The starting design is a 71-residue helical minibinder that rests its third helix against an RNA polymerase sigma factor from Vallitalea, with its other helices and N-terminal loop supplying flanking contacts. All structures and binding outcomes here are computed, and none comes from an experiment.

Target sequence: MQTDEKLIKNIISGDEEALNLLVKKYYNLVYGFVYRKMGDYHKSYDITQEIFIKVIKSIKKYKHKKNFINWLLKIAVNHCNDYYRSSKNKEDVSIDNFYDITSSSNPYEEVLNKTDSEIIRKLVLSLPDYQRDVIILRFYNDLKFKEIAFITKSSESTAKSRYRQGINRLKLLIKEEEHFE

Starting design: MISIYELFSDDEEINKENLKELAKKLEKIFKNNDFVQKKLKSLEKRYKKGEIDSDEAIIGLLLLYVFEEDI

Predicted starting complex, target first:
């Protein structure tokens, strides 16, 4: 298996197969980040493709860097933020899709009931983007706050504050959901 | 099936029990999902090292369930 540095070197030299291997290696990382940030299957597919196009266009700027994953995630975060700004004149955020996709659930195999799962999803998606980004990066990408600061263009203390605010907000909102019988 | 209302308590022993139960259920539901298994182990390591508390660990497991169920 080739290292990221070797793949990137070959991509810069025009090796199309090295490009395919790099995209294959990192597709799920980028798609997973975008999906957790956006909550929308169809948009996440398109946005992920756009991110990889930006990665390819910027790949020469990476050389001599030490951490490709952090560089990749920085491009992903920036692109998603740009996507929000360019799309806010478009349609309403559709209320799409929490609707019937999971109707086939079997209570025997569920950890949470459907209502509670949808509550958690909505609460996470209701966080300010900057809080949600830090939480995703901290839990799903196992990053230290110094790395998160680099990715989100903030100070380490700002990243820690955003994380704590998001965690506390989720905990508070979940506790306030007392409608169990 | 677990009620979200009961996941967080001022009693740390109850929080530890809720954390264990939630983690066990996720391990079973996602037994064939290598990504989720890896994240479960990462959360466990962080919790045992004291890098996250029980509330943070429970939230991490909820996030993993809600978003990885759909992927």
């Amino acid at each position: 298996m080739q290292t990221d540095e070797k793949l990137i070197k070959n991509i810069i030299s025009g090796d199309e197969e090295a490009l395919n291997l790099l995209v294959k290696k990192y597709y799920n990382l980028v798609y997973g980040f975008v999906y957790r940030k956006m909550g929308d299957y169809h948009k996440s597919y398109d946005i992920t493709q756009e991110i990889f196009i930006k990665v390819i266009k910027s790949i020469k700027k990476y050389k001599h860097k030490k951490n490709f994953i952090n560089w990749l995630l920085k491009i992903a975060v920036n692109h998603c933020n740009d996507y929000y700004r360019s799309s806010k004149n478009k349609e309403d955020v559709s209320i799409d899709n929490f609707y019937d996709i999971t109707s086939s659930s079997n209570p025997y195999e569920e950890v949470l009931n459907k209502t509670d799962s949808e509550i958690i999803r909505k609460l996470v998606l209701s966080l300010p983007d900057y809080q949600r980004d830090v939480i995703i990066l901290r839990f799903y990408n196992d990053l230290k706050f110094k790395e998160i600061a680099f990715i989100t263009k903030s100070s380490e203390s700002t990243a820690k504050s955003r994380y704590r605010q998001g965690i506390n907000r989720l905990k508070l909102l979940i506790k306030e959901e007392e409608h169990f019988e | 099936m677990i009620s979200i209302y009961e996941l967080f308590s001022d009693d740390e022993e109850i929080n530890k029990e809720n954390l264990k139960e939630l983690a066990k259920k996720l391990e079973k539901i996602f037994k064939n999902n290598d990504f989720v298994q890896k994240k479960l182990k990462s959360l466990e390591k962080r919790y045992k090292k004291g890098e996250i508390d029980s509330d943070e660990a429970i939230i991490g497991l909820l996030l993993l369930y809600v978003f990885e169920e759909d992927i």

The binder's third helix covers a nonpolar target surface that includes I120, V124 and L170. Its first helix meets the target loop around V111, and its second lies against target Y140 and D142. Each mutant is built from the best design so far, the incumbent.

## Mutant 1: F35M, K39Q, L62F

Binder F35 and K39 lie against target Y140, K39 also pairs with target D142, and binder L62 touches target I120. Compared with the incumbent, these mutations are predicted to reduce affinity greatly. Q39 loses the salt bridge and a hydrogen bond, M35 only grazes the target, and F62 makes no lasting contact. Any of these losses could contribute.

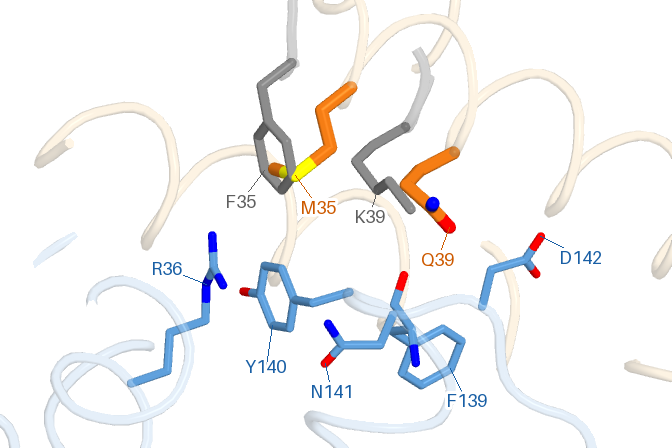
K39Q and F35M near target Y140 and D142, with old side chains gray, new ones orange and target residues blue. Throughout, dashed lines are the polar contacts of just the one model drawn; the discussion ignores those that don't recur across predictions.

## Mutant 2: L43M, I59W, I71W

Binder L43 touches target F139, I59 meets target I167, L170 and K171, and I71 rests on target Y35. Computationally, this mutant binds comparably to the incumbent, which stays. M43 keeps its partner, W59 reaches target I120, L170 and I174, and W71 moves to target N28. The surface facing position 59 seems to accommodate a larger hydrophobe.

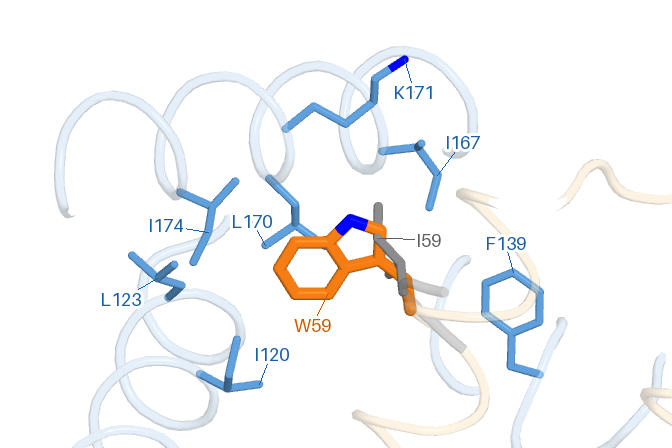
I59W among target I120, L170 and I174.

## Mutant 3: F8T, R46W

Binder F8 lies across target K171, I174 and K175, while R46 bonds to target R138 and D142. The variant is predicted to bind less avidly than the incumbent. T8 merely brushes target K175, and W46 keeps its neighbours without the polar bonds. Lost aromatic packing is a plausible cause, though neither mutation is isolated.

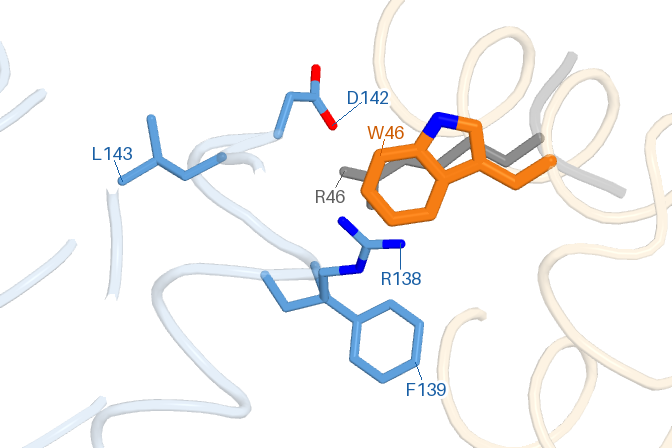
R46W beside target R138 and D142.

## Mutant 4: I4V, I29F, E68D

Binder I4 contacts target L112, D116 and I120, I29 touches target E109, and E68 pairs with target R36. With these mutations, the target is expected to find the binder a tighter partner, and this mutant becomes the incumbent. V4 keeps the same neighbours, F29 spreads over target N106, E110 and V111, and D68 retains the salt bridge while adding a hydrogen bond to target Y140. Both the broad ring and the shorter acid may fit better.

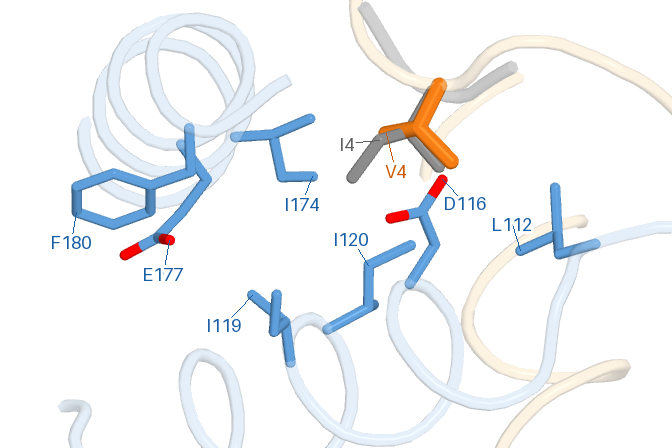
I4V against target L112, D116 and I120.

## Mutant 5: L63V, E69K

Binder L63 sits against target V124, F139 and Y140, and E69 forms a salt bridge with target R121. The pair is predicted to enhance affinity over the incumbent, and both mutations are carried forward. V63 retains only its packing and backbone hydrogen bond with target Y140, while K69 touches target S117. Binder Y5 gains a hydrogen bond to the backbone of target E178, but the local contacts do not explain the improvement.

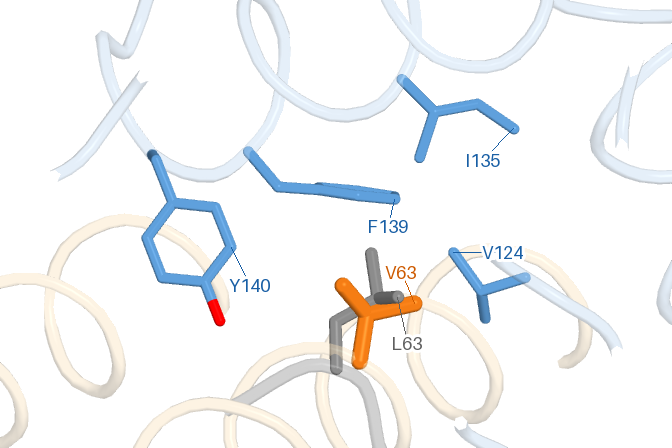
L63V near target V124, F139 and Y140.

## Mutant 6: Y5K, K25A

Binder Y5 hydrogen-bonds to the backbone of target E178 and F180, and K25 touches target V111. In the model, this mutant binds comparably to the incumbent and is not retained. K5 still holds target F180 and A25 still reaches target V111, suggesting that neither original side chain is essential.

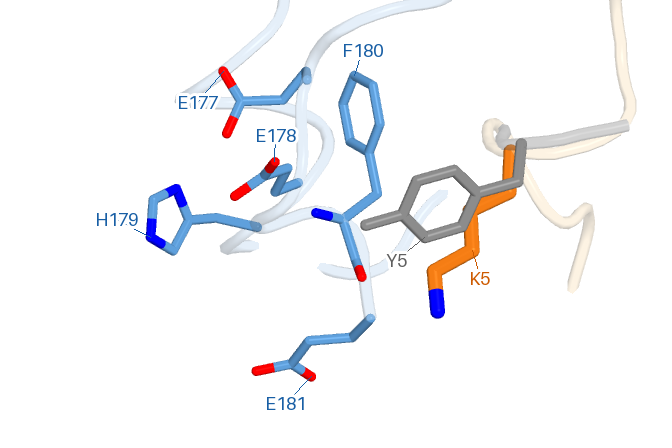
Y5K beside target E178 and F180.

## Mutant 7: L40I, S42K, R46M

Binder L40 has no consistent target partner, whereas S42 and R46 both bond to target D142. The variant is expected to bind about as well as the incumbent, which stays. M46 gives up the salt bridge to target D142 and K42 forms one, so one cation may substitute for another.

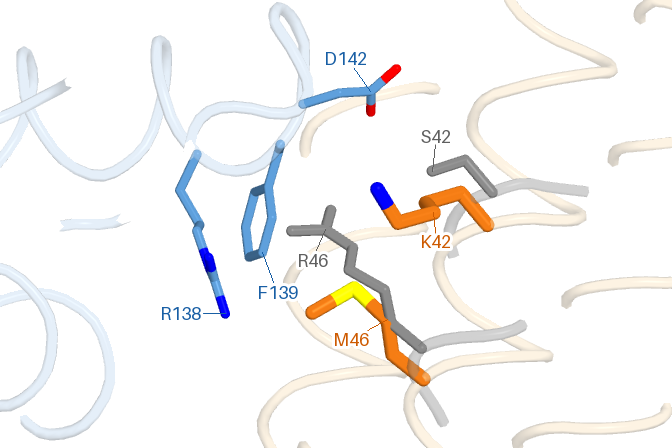
R46M and S42K near target R138 and D142.

## Mutant 8: L22I, F29D

Binder L22 grazes target V111, and F29 covers target E109, E110 and V111. With these mutations, the target is expected to find the binder a far looser partner. Neither new residue stays in contact, and binder I2 loses its backbone hydrogen bond to target V111. Replacing a ring with a small acid beside two target glutamates probably costs packing and adds repulsion.

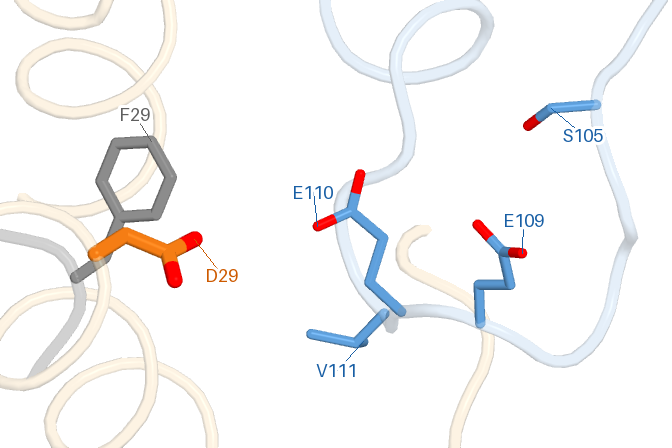
F29D near target E109, E110 and V111.

## Mutant 9: M1W, V66H, I71M

Binder M1 touches target E110 and N113, V66 nestles among target S117, I120 and R121, and I71 meets target Y35. These mutations are predicted to reduce affinity sharply relative to the incumbent. W1 loses target N113, M71 keeps its partner, and H66 adds a hydrogen bond to the backbone of target S117. A larger, polar ring may suit this site poorly, although the binder's N-terminal contacts also shift.

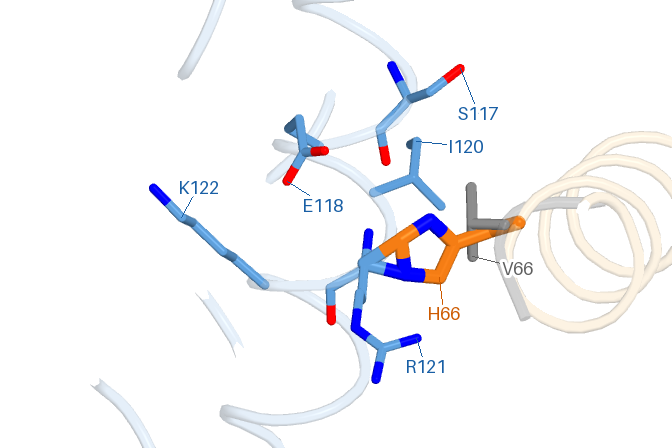
V66H among target S117, I120 and R121.

## Mutant 10: F35H, L64A, D70N

Binder F35 and L64 both press on target Y140, and D70 lies near the like-charged target E118. Computationally, this mutant binds far less favorably than the incumbent. Its placement is too uncertain to assign contacts, but reduced hydrophobic cover for target Y140 is a possible cause.

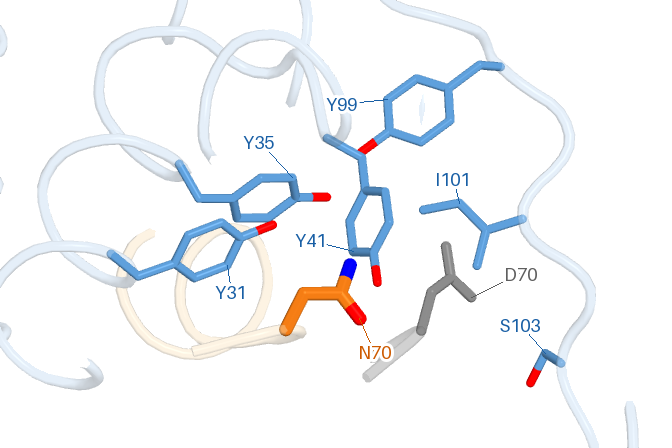
D70N, overlaid on the incumbent's pose, near target Y31, Y35 and Y41.

## Mutant 11: E56D, I59E, Y65H

Binder E56 hydrogen-bonds to target Y163, I59 rests on target I167, L170 and K171, and Y65 grips target V111 and L112. The variant is predicted to bind much less avidly than the incumbent. No reliable bound arrangement emerges. Since position 59 tolerates tryptophan, a charge against this largely nonpolar patch is one suspect, though the other mutations may contribute.

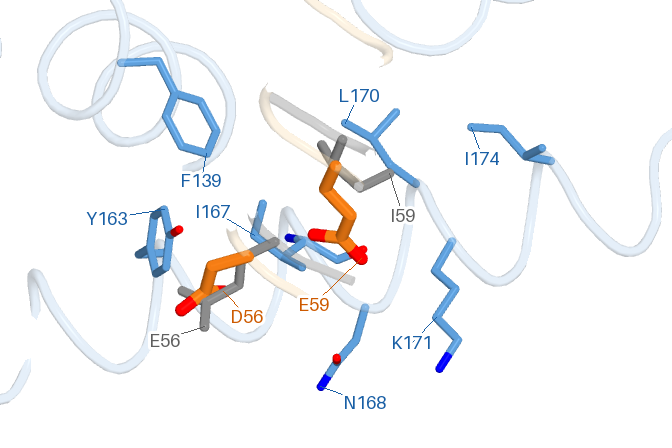
I59E and E56D, overlaid on the incumbent's pose, near target Y163, I167 and L170.

## Mutant 12: L40I, S42K

Binder L40 makes no persistent target contact, and S42 hydrogen-bonds to target D142. With these mutations, the target is expected to find the binder an essentially unchanged partner, so the incumbent stays. K42 again pairs with target D142, but with binder R46 still present, another cation seems to add little.

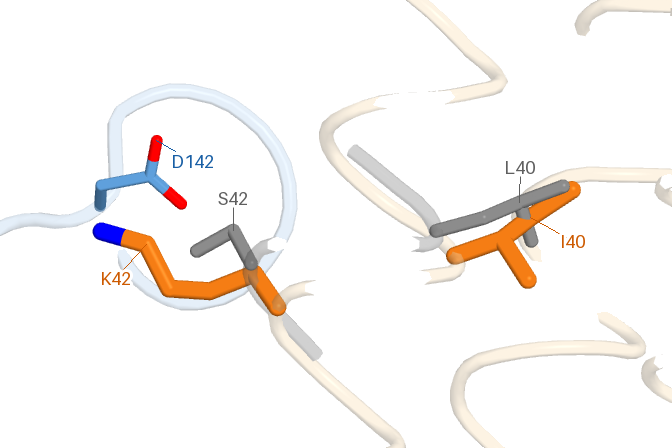
S42K and L40I with target D142.

## Mutant 13: L26M, Y65R

Binder L26 and Y65 both touch target V111, and Y65 also hydrogen-bonds to its backbone. The pair is predicted to reduce affinity greatly against the incumbent. M26 loses contact, R65 leaves target V111 and bonds to target S117, and binder I2 loses its backbone hydrogen bond. As in mutant 8, the hold on this target loop appears to unravel.

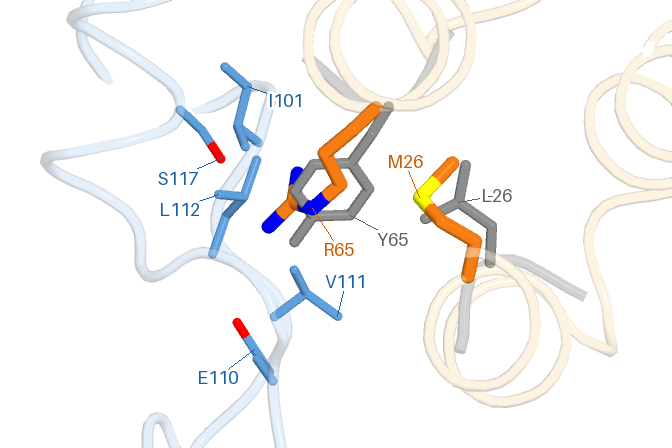
Y65R and L26M near target V111, L112 and S117.

## Mutant 14: Y5K, R46M

Binder Y5 bonds to target E178 and F180, and R46 to target R138 and D142. Computationally, this mutant binds comparably to the incumbent, which stays. K5 and M46 simply rest against target F180 and R138, respectively. With no lysine at position 42 to compensate, the R46 salt bridge appears dispensable.

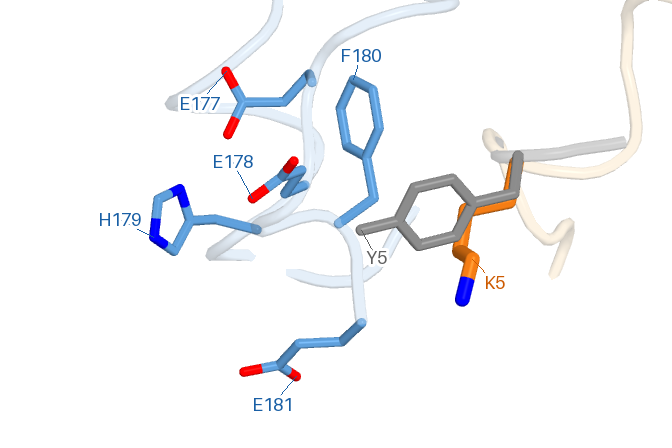
Y5K near target E178, H179 and F180.

## Mutant 15: V4I, Y65F, D68E

Binder V4 touches target L112, D116, I120 and F180, Y65 bonds to the backbone of target V111, and D68 engages target R36 and Y140. The variant is expected to bind less avidly than the incumbent. I4 trades target F180 for I119 and I174, E68 keeps the same interactions, and F65 retains its packing without the hydrogen bond. The missing hydroxyl is a plausible cause, although the two reversions may also matter.

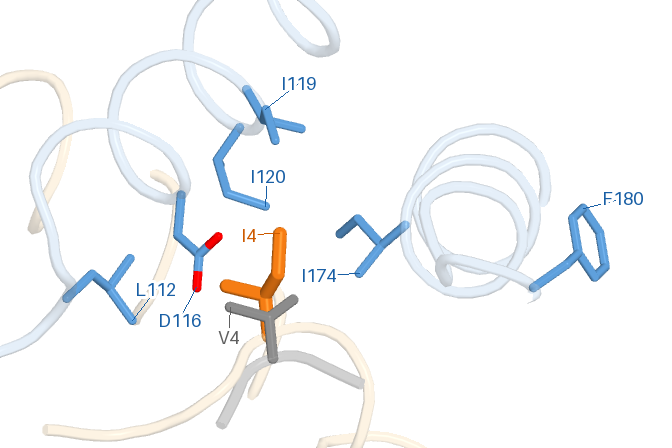
V4I among target L112, D116, I119 and I120.

## What the target wants from a binder

The best design by predicted binding is mutant 5, which carries I4V, I29F, L63V, E68D and E69K.

Final design: MISVYELFSDDEEINKENLKELAKKLEKFFKNNDFVQKKLKSLEKRYKKGEIDSDEAIIGLLVLYVFDKDI

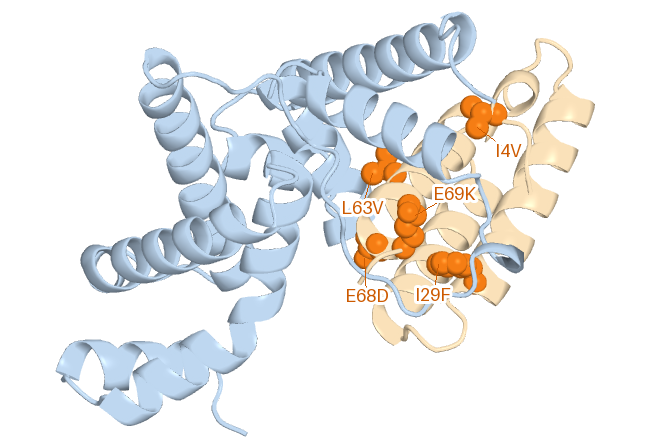
The final complex, with the target pale blue, the binder pale orange and side chains that differ from the start as orange spheres.

Because every mutant combines mutations, preferences at single positions remain inferences. The predictions favor enclosing the target's V111 loop with binder L26, an aromatic ring at 29 and a hydrogen-bonding tyrosine at 65. They also favor nonpolar binder residues at 59, 62 and 66 over the surface from target I120 to L170, with room for bulk at 59, and phenylalanine at 8 against target I174.

Around target Y140, the predictions favor hydrophobic binder residues at 35, 63 and 64, flanked by a lysine at 39 for target D142 and a short acid at 68 for target R36. Binder positions 5, 25, 40 and 42 tolerate the substitutions tried, and 46 accepts methionine. The predictions disfavor acids at 29 or 59, histidine at 35 or 66, and the tested replacements of binder Y65.